# Side-chain requirements of an antibody Fv against a Campylobacterales HMA domain

The antibody Fv examined here covers a largely polar surface on an HMA domain-containing protein from Campylobacterales. Helical segments supply acidic side chains and a glutamine, while the adjoining loops and strand present lysines.

Target sequence: MKKVLLSLAALVAVAGADQLVKLNVSGMTCPACVKNVKESLSEVKGVKESSVYLKEGRAEVKAAEGTKPEAMCDAIKQAGYGCKVVK

Starting Fv: VH: QVQLVQSGAEVKKPGASVKVSCKASRYTFTFYAMNWMRQAPGQGLEWMGWIDTDDGSTTYADKFQGRVTFTLDTSISTAYMELSRLRSDDTAVYYCARSMYDPFTRPSYFNIWGQGTLVTVSS VL: DVVMTQSPLSLPVTLGQPASISCRSSQSLLASNGRTRLHWYLQKPGQSPQLLIYLASNRKSGVPDRFSGSGSGTDFTLKISRVEAEDVGVYYCMQSLQSPFTFGQGTKLEIK

The two are predicted to dock like this:
């Protein structure tokens, strides 16, 4: 009588589905402002990608599950711009 | 204004331990990494490691592995660095510094520094 | 470890004149995302370090525009277009590409 022991390789689960966060960004007056805002957003833990729209004064941010939208606005404010999370 | 306020100067004997506190104010503590550096008198800066203030994970420079411990008390927005088995060449000013992250969730540049804590180790 | 080498180590400058500080890394500081992980700090006498330039060329908010950073790969430069008395102190470059993060030896800027 043979017992077969199946060894399961445990894969560490990567974070769940990404979230899309929308932000209103004020004070962007030039194309260089867009670069500054994109760079600031890239420095927030969990942010993967961002799109910044100068004329509309808004940003759309792809981030890992659990990323806090308030951290995105905090980074933008530190760069010298206004920010609100769109609910 | 955003600031980091460190605990006061300490005098220790060789073989003792020291624990330096770093209290954050006027920003959300868990949004940024905390780094620790030291500067021996008349010398340059040396990075000791960092702690993720959100999940508590730590990275220590190999030189300090086994002697340094970083901890947090997020309820009072405070980070701690403890250095054990002190030697005379551990005499330095110790700094905490807040860092941004890179897109790979690692510390980047240090945009806010504490005022420094002098630790003197002498017999 | 990535070795950071600054030159000069001592920099006496006449008020109002330009100053230039070199930093060289033992390997490229270009990260896979296209960002250069090189930063500049100033430590004024009796003070803690303060950030001047991040990611090679970005000025921290509030830093005067007479400060500029440039360079790529392994060679970096901090420039001050017109030195003022408040610019006195020790300038450090730092890399944040690899653990351990490492600083240059420092460049002491003095008014002569």
């Amino acid at each position: 009588m043979k017992k077969v022991l199946l060894s399961l390789a445990a894969l560490v689960a990567v974070a769940g589905a990404d979230q899309l966060v929308k932000l209103n960004v004020s004070g962007m007056t030039c194309p260089a402002c867009v670069k500054n805002v994109k760079e600031s957003l890239s420095e927030v833990k969990g942010v993967k990608e961002s799109s910044v729209y100068l004329k509309e004064g808004r940003a759309e941010v792809k981030a890992a599950e659990g990323t806090k939208p308030e951290a995105m606005c905090d980074a933008i404010k530190q760069a010298g711009y206004g920010c609100k999370v769109v609910k | 204004q955003v600031q980091l306020v460190q605990s006061g100067a300490e005098v220790k004997k060789p073989g003792a331990s020291v624990k330096v506190s770093c209290k954050a104010s006027r920003y959300t503590f868990t949004f940024y990494a905390m780094n620790w550096m030291r500067q021996a008198p008349g010398q340059g800066l040396e990075w000791m490691g960092w702690i993720d203030t959100d999940d508590g994970s730590t990275t220590y420079a190999d030189k300090f592995q086994g002697r340094v411990t970083f901890t947090l008390d997020t309820s009072i927005s405070t980070a701690y660095m403890e250095l054990s088995r002190l030697r005379s060449d551990d005499t330095a000013v110790y700094y905490c510094a807040r860092s941004m992250y890179d897109p790979f969730t690692r510390p980047s540049y240090f945009n806010i520094w504490g005022q420094g804590t002098l630790v003197t180790v002498s017999s | 470890d990535v070795v950071m080498t600054q030159s000069p180590l001592s920099l006496p400058v006449t008020l109002g004149q330009p100053a230039s500080i070199s930093c060289r890394s033992s390997q490229s500081l270009l990260a896979s995302n296209g960002r250069t992980r090189l930063h500049w700090y100033l430590q004024k006498p009796g003070q803690s370090p303060q950030l001047l330039i991040y990611l090679a060329s970005n000025r921290k908010s509030g830093v005067p525009d007479r400060f500029s950073g440039s360079g790529s790969g392994t060679d970096f430069t901090l420039k001050i277009s017109r030195v003022e008395a408040e610019d006195v102190g020790v300038y450090y470059c730092m890399q944040s590409l690899q653990s351990p993060f490492t600083f240059g030896q420092g460049t002491k800027l003095e008014i002569k």

Numbering is sequential along each chain; heavy-chain and light-chain residues belong to the binder. All structures and outcomes come from computation, and none has been measured experimentally.

In the starting model, CDR-H1 lies against the target helix bearing Asp74 and Gln78, and CDR-H2 aspartates pair with target Lys45 and Lys68. CDR-H3 meets target Glu43, Lys45 and Gln78, while CDR-L1 reaches Glu39. Each variant is built on, and compared with, the best design so far, termed the incumbent.

## 1. Heavy-chain D54R and light-chain S61G

Against the incumbent, heavy-chain D54R with light-chain S61G is predicted to lose on binding. Heavy-chain Asp54 forms salt bridges with target Lys45 and Lys68, whereas light-chain Ser61 has no stable contact. The variant cannot be placed reliably. Repulsion between arginine and the lysines is plausible, but the mutations are not tested separately.

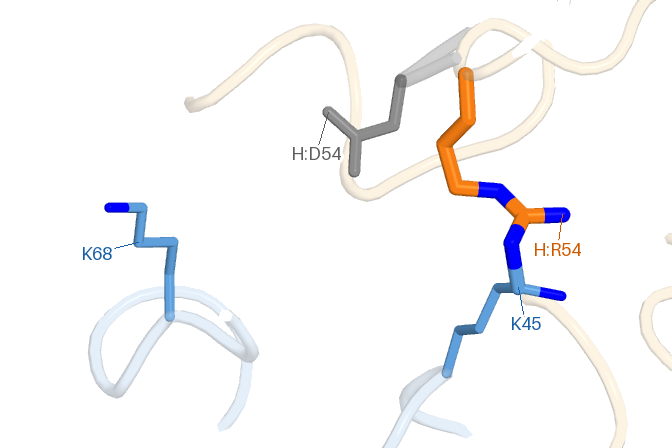
Heavy-chain D54R beside target Lys45 and Lys68, with the old side chain gray, the new one orange and target residues blue. These views use one predicted model apiece and draw its polar contacts as dashes; the text goes by what most predictions agree on, which may be fewer bonds.

## 2. Heavy-chain Y32L and D52Y

The calculation flags heavy-chain Y32L with D52Y for a possible affinity loss. Tyr32 packs against and hydrogen-bonds to target Asp74 and Gln78, and Asp52 pairs with target Lys45. No dependable pose emerges. Leucine lacks the hydroxyl and tyrosine the charge, so either mutation could be responsible.

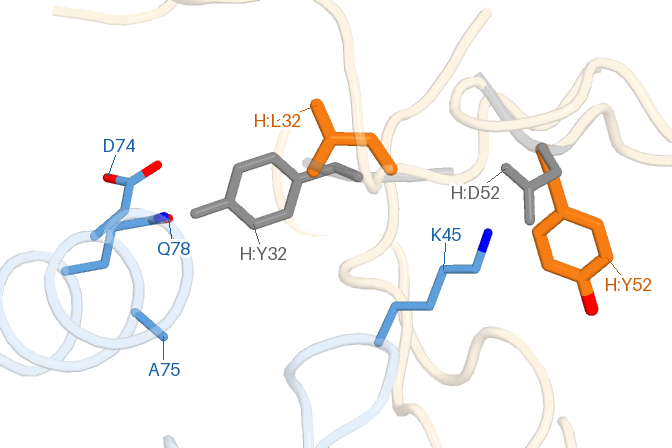
Heavy-chain Y32L and D52Y, overlaid on the incumbent's pose, with target Lys45, Asp74, Ala75 and Gln78.

## 3. Heavy-chain A33D

With heavy-chain A33D, predicted affinity falls. Ala33 in CDR-H1 makes no persistent target contact, and the variant's pose is uncertain, so contacts do not explain the result.

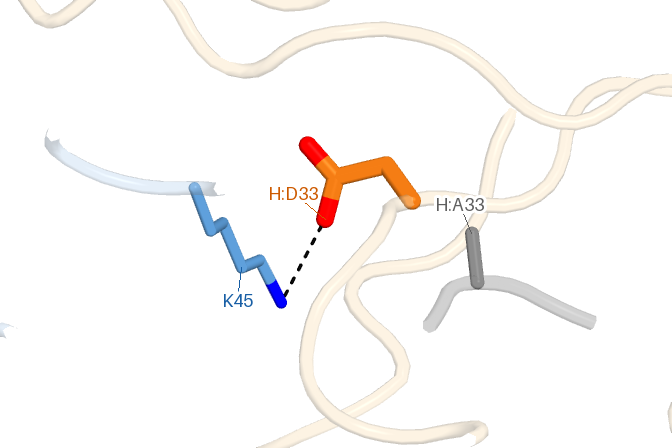
Heavy-chain A33D with target Lys45.

## 4. Light-chain R35H

Light-chain R35H is expected to bind less well than the incumbent. Arg35 in CDR-L1 rests against target Glu39 and forms a salt bridge with it. The variant's placement is unresolved, but histidine, shorter and mostly neutral, probably cannot sustain that pairing.

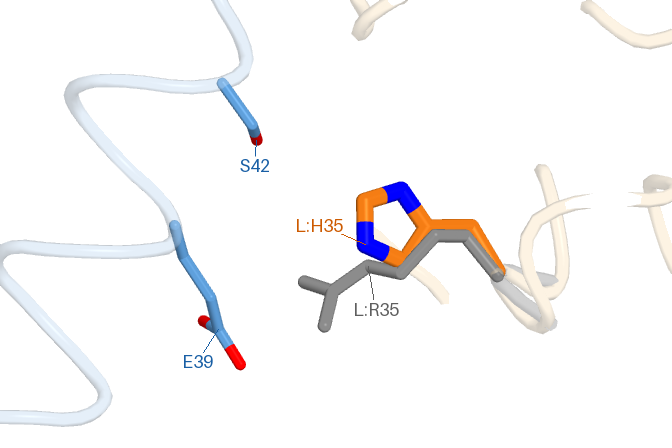
Light-chain R35H, overlaid on the incumbent's pose, with target Glu39 and Ser42.

## 5. Light-chain Y54K

A possible affinity gain is computed for light-chain Y54K, and this variant becomes the incumbent. The framework tyrosine only grazes target Glu43. Lysine lightly touches both Glu39 and Glu43, and light-chain Asn58 gains a hydrogen bond to Glu39. A positive charge plausibly suits this acidic patch even without close packing.

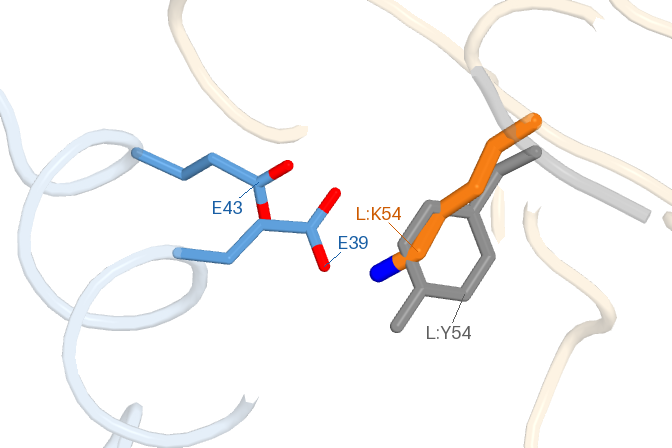
Light-chain Y54K with target Glu39 and Glu43.

## 6. Heavy-chain R98T

When the binder carries heavy-chain R98T, its modelled affinity falls sharply. Arg98, at the base of CDR-H3, hydrogen-bonds to target Gln78. Threonine is probably too short to do so, although no trustworthy pose is available to confirm this.

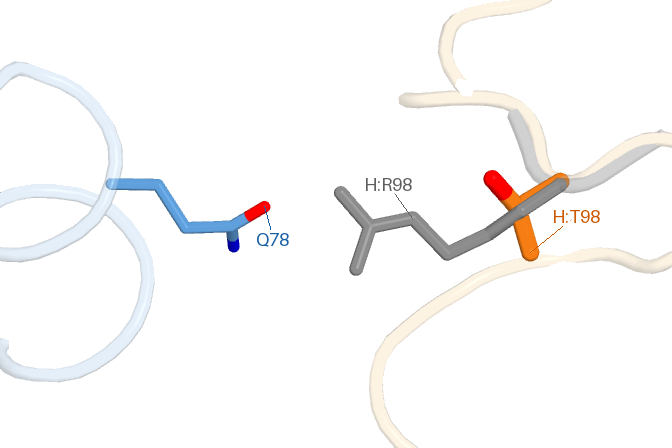
Heavy-chain R98T, overlaid on the incumbent's pose, with target Gln78.

## 7. Heavy-chain Y101F

Against the incumbent, heavy-chain Y101F is predicted to tie on binding, and it is not retained. Like tyrosine, phenylalanine at this CDR-H3 position makes a backbone-to-backbone hydrogen bond with target Glu43 and lies against Lys45. Heavy-chain Asp54 loses its salt bridge to Lys45, yet the hydroxyl appears dispensable in this background.

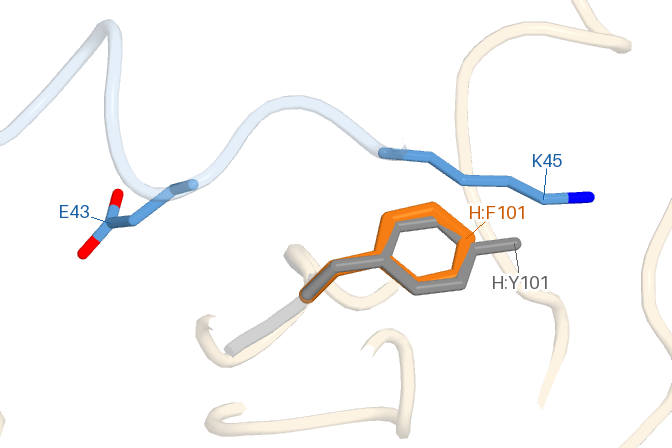
Heavy-chain Y101F with target Glu43 and Lys45.

## 8. Heavy-chain Y101R

Heavy-chain Y101R is flagged for a large predicted affinity loss. Tyrosine's contacts with target Glu43 and Lys45 give way to a poorly defined complex. Replacing an aromatic ring with a flexible cation beside Lys45 may cost packing and add repulsion.

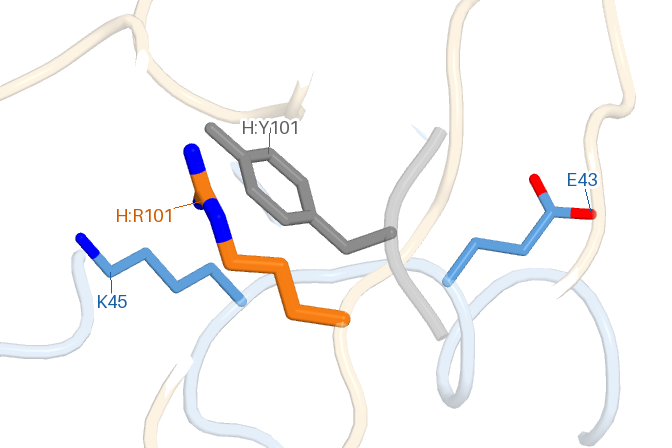
Heavy-chain Y101R with target Glu43 and Lys45.

## 9. Heavy-chain Y32N

Heavy-chain Y32N lowers the computed affinity. Tyr32 offers both packing and hydrogen bonds to target Asp74 and Gln78, while the variant has no reliable binding mode. Asparagine can also hydrogen-bond, which suggests that tyrosine's reach and ring matter beyond polarity alone.

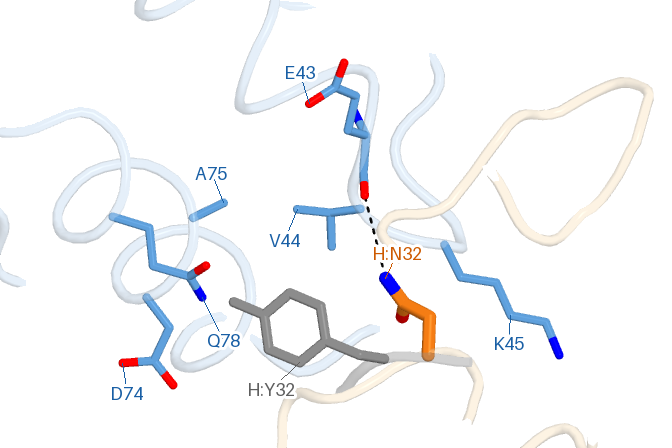
Heavy-chain Y32N with target residues including Asp74, Ala75 and Gln78.

## 10. Heavy-chain P103G

Against the incumbent, heavy-chain P103G is predicted to win on binding, and it is carried forward with light-chain Y54K. Proline and glycine alike merely brush target Ser42. The neighbouring heavy-chain Phe104, however, gains a backbone-to-backbone hydrogen bond with target Gly46 and packs against Gly46 and Lys48. Removing proline's constraint may let CDR-H3 settle along this segment.

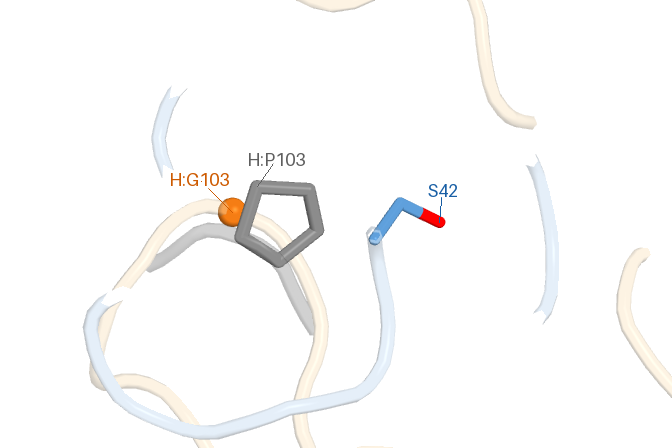
Heavy-chain P103G with target Ser42.

## 11. Heavy-chain Y109L

The prediction for heavy-chain Y109L signals a possible affinity loss. Leucine preserves packing against target Glu43 but cannot donate tyrosine's hydrogen bond. Light-chain Lys54 gains a salt bridge to target Glu39, while heavy-chain Asp54 and Asp55 lose theirs to Lys45, so the cost may extend beyond the mutated site.

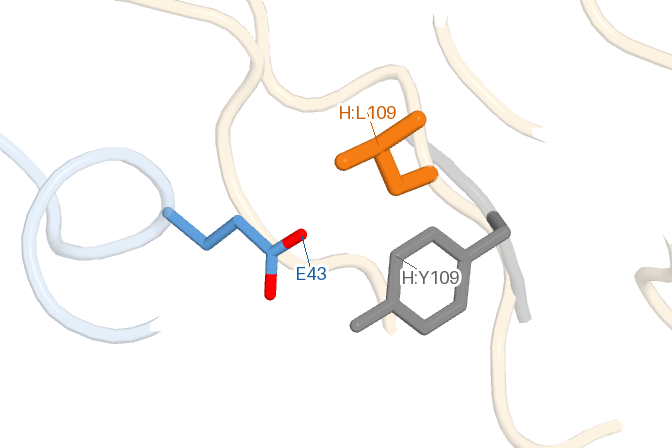
Heavy-chain Y109L with target Glu43.

## 12. Heavy-chain Y101Q

With heavy-chain Y101Q, predicted affinity drops steeply. Glutamine retains the backbone bond to target Glu43 and the packing against Lys45, and heavy-chain Tyr32 gains contact with target Asp74. However, heavy-chain Phe104 loses its backbone bond to target Gly46, and light-chain Lys54 its salt bridge to Glu43. The aromatic ring may therefore help organise the surrounding interface.

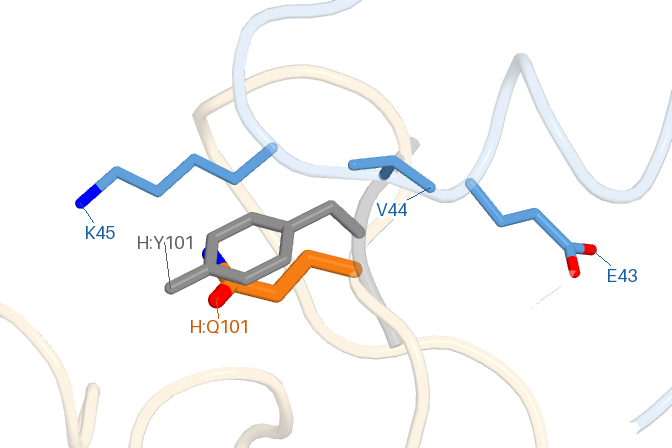
Heavy-chain Y101Q with target Glu43, Val44 and Lys45.

## 13. Heavy-chain Y101E

Against the incumbent, heavy-chain Y101E is expected to lose heavily on binding. The pose is too uncertain to show whether tyrosine's contacts with target Glu43 and Lys45 survive. Glu43 might repel glutamate, but the losses with arginine and glutamine point to the missing ring as the common cause.

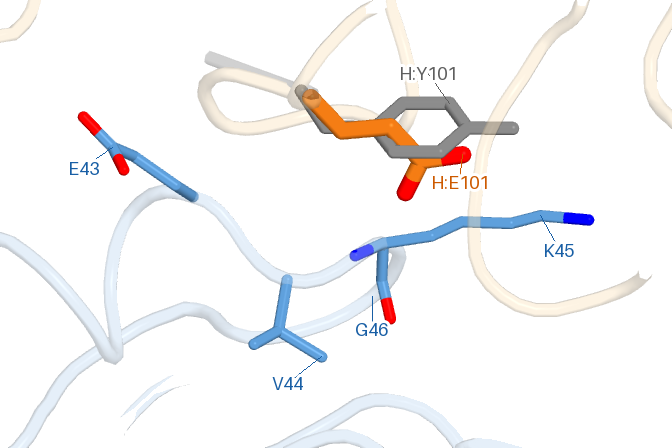
Heavy-chain Y101E, overlaid on the incumbent's pose, with target Glu43, Val44, Lys45 and Gly46.

## 14. Heavy-chain Y101F in the Gly103 background

A possible affinity loss is computed for heavy-chain Y101F in this background. Phenylalanine again keeps the contacts with target Glu43 and Lys45, but heavy-chain Arg98 loses its hydrogen bond to target Gln78. Given the earlier tie, the hydroxyl's value may depend on the surrounding loop.

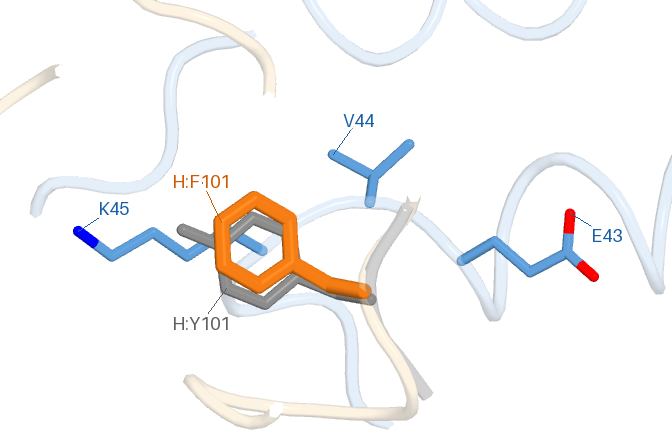
Heavy-chain Y101F with target Glu43, Val44 and Lys45.

## 15. Heavy-chain F104M

With heavy-chain F104M, modelled affinity holds steady, and the incumbent remains. Methionine keeps the backbone bond to target Gly46 and the packing against Gly46 and Lys48, while contact with Ala64 disappears. A ring thus seems unnecessary here.

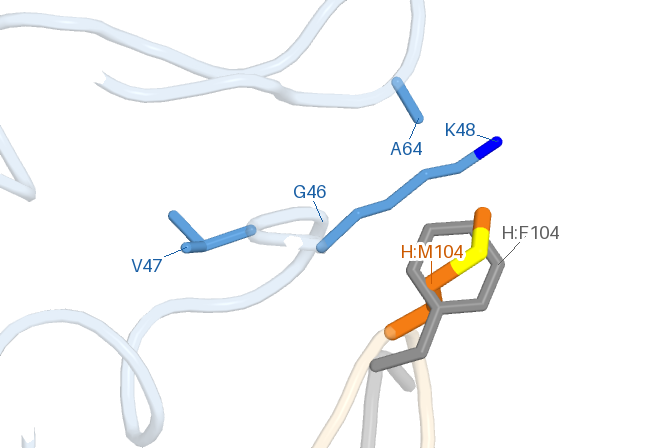
Heavy-chain F104M with target Gly46, Val47, Lys48 and Ala64.

## 16. Heavy-chain F31K

Heavy-chain F31K is predicted to bind far less well than the incumbent. Phe31 in CDR-H1 lies across target Lys68, Glu70, Ala71 and Asp74, whereas the variant finds no convincing placement. Despite the nearby carboxylates, lysine probably cannot replace the ring's broad packing surface.

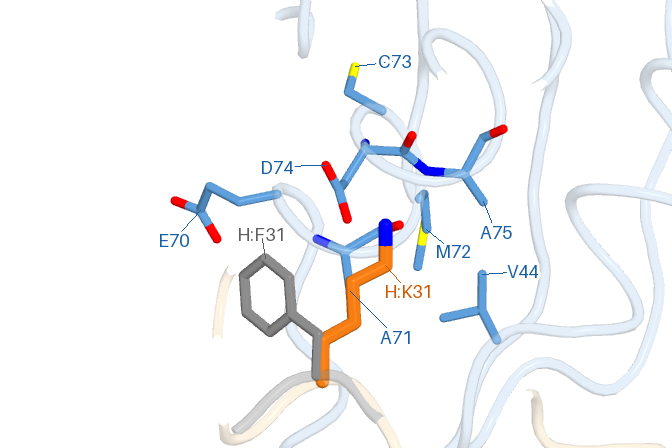
Heavy-chain F31K, overlaid on the incumbent's pose, with target residues including Glu70, Ala71 and Asp74.

## 17. Heavy-chain M100G and F104Y

Heavy-chain M100G with F104Y is flagged for a large predicted affinity gain, and both mutations are kept. Met100 packs against target Glu43, which glycine scarcely touches. Tyr104 retains the backbone bond to target Gly46 without phenylalanine's packing.

The pose also shifts. Heavy-chain Val2 and Tyr27 now meet target Gln78, and the heavy-chain Thr28 backbone hydrogen-bonds to Asp74. In exchange, heavy-chain Tyr32 loses its hydrogen bond to Asp74, and heavy-chain Asp54 and Asp55 their salt bridges to target Lys45. This repositioning may explain the gain, which cannot be assigned to either mutation alone.

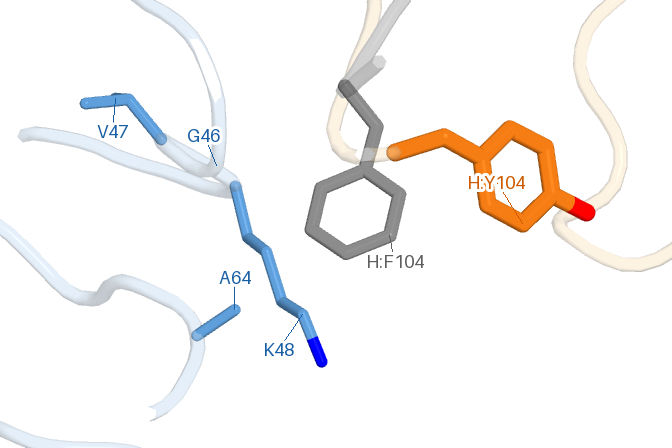
Heavy-chain F104Y with target Gly46, Val47, Lys48 and Ala64.

## The resulting design and the target's preferences

The best design combines light-chain Y54K with heavy-chain M100G, P103G and F104Y. It has a confidently modelled interface and is predicted to bind far better than the starting Fv.

Final Fv: VH: QVQLVQSGAEVKKPGASVKVSCKASRYTFTFYAMNWMRQAPGQGLEWMGWIDTDDGSTTYADKFQGRVTFTLDTSISTAYMELSRLRSDDTAVYYCARSGYDGYTRPSYFNIWGQGTLVTVSS VL: DVVMTQSPLSLPVTLGQPASISCRSSQSLLASNGRTRLHWYLQKPGQSPQLLIKLASNRKSGVPDRFSGSGSGTDFTLKISRVEAEDVGVYYCMQSLQSPFTFGQGTKLEIK

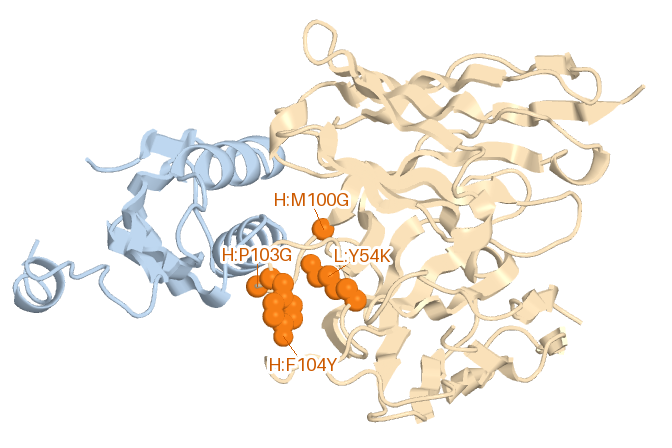
The final complex, with the target pale blue, the binder pale orange and side chains that differ from the start as orange spheres.

Along the target helix bearing Asp74 and Gln78, the predictions favor aromatic packing from heavy-chain Phe31 and long-reaching hydrogen-bond donors at heavy-chain Tyr32 and Arg98. Along target Glu43 to Gly46, they favor backbone pairing with CDR-H3. Heavy-chain position 101 calls for an aromatic residue, preferably tyrosine, whereas 104 is more tolerant. Glycine is favored at heavy-chain 103, and at 100 in combination with Tyr104.

Around these contacts, the models favor complementary charge and hydrogen bonding. Light-chain Lys54 and Lys60 face the acidic patch of target Glu39 and Glu43, while heavy-chain Asp52 and Asp54 pair with target Lys45 and Lys68, respectively. Tyrosine is preferred to leucine at heavy-chain 109, and arginine to histidine at light-chain 35, where it ends up bonded to the backbone of target Lys48. The changes most strongly disfavored, all in the heavy chain, are lysine at 31, threonine at 98 and a polar or charged non-aromatic side chain at 101.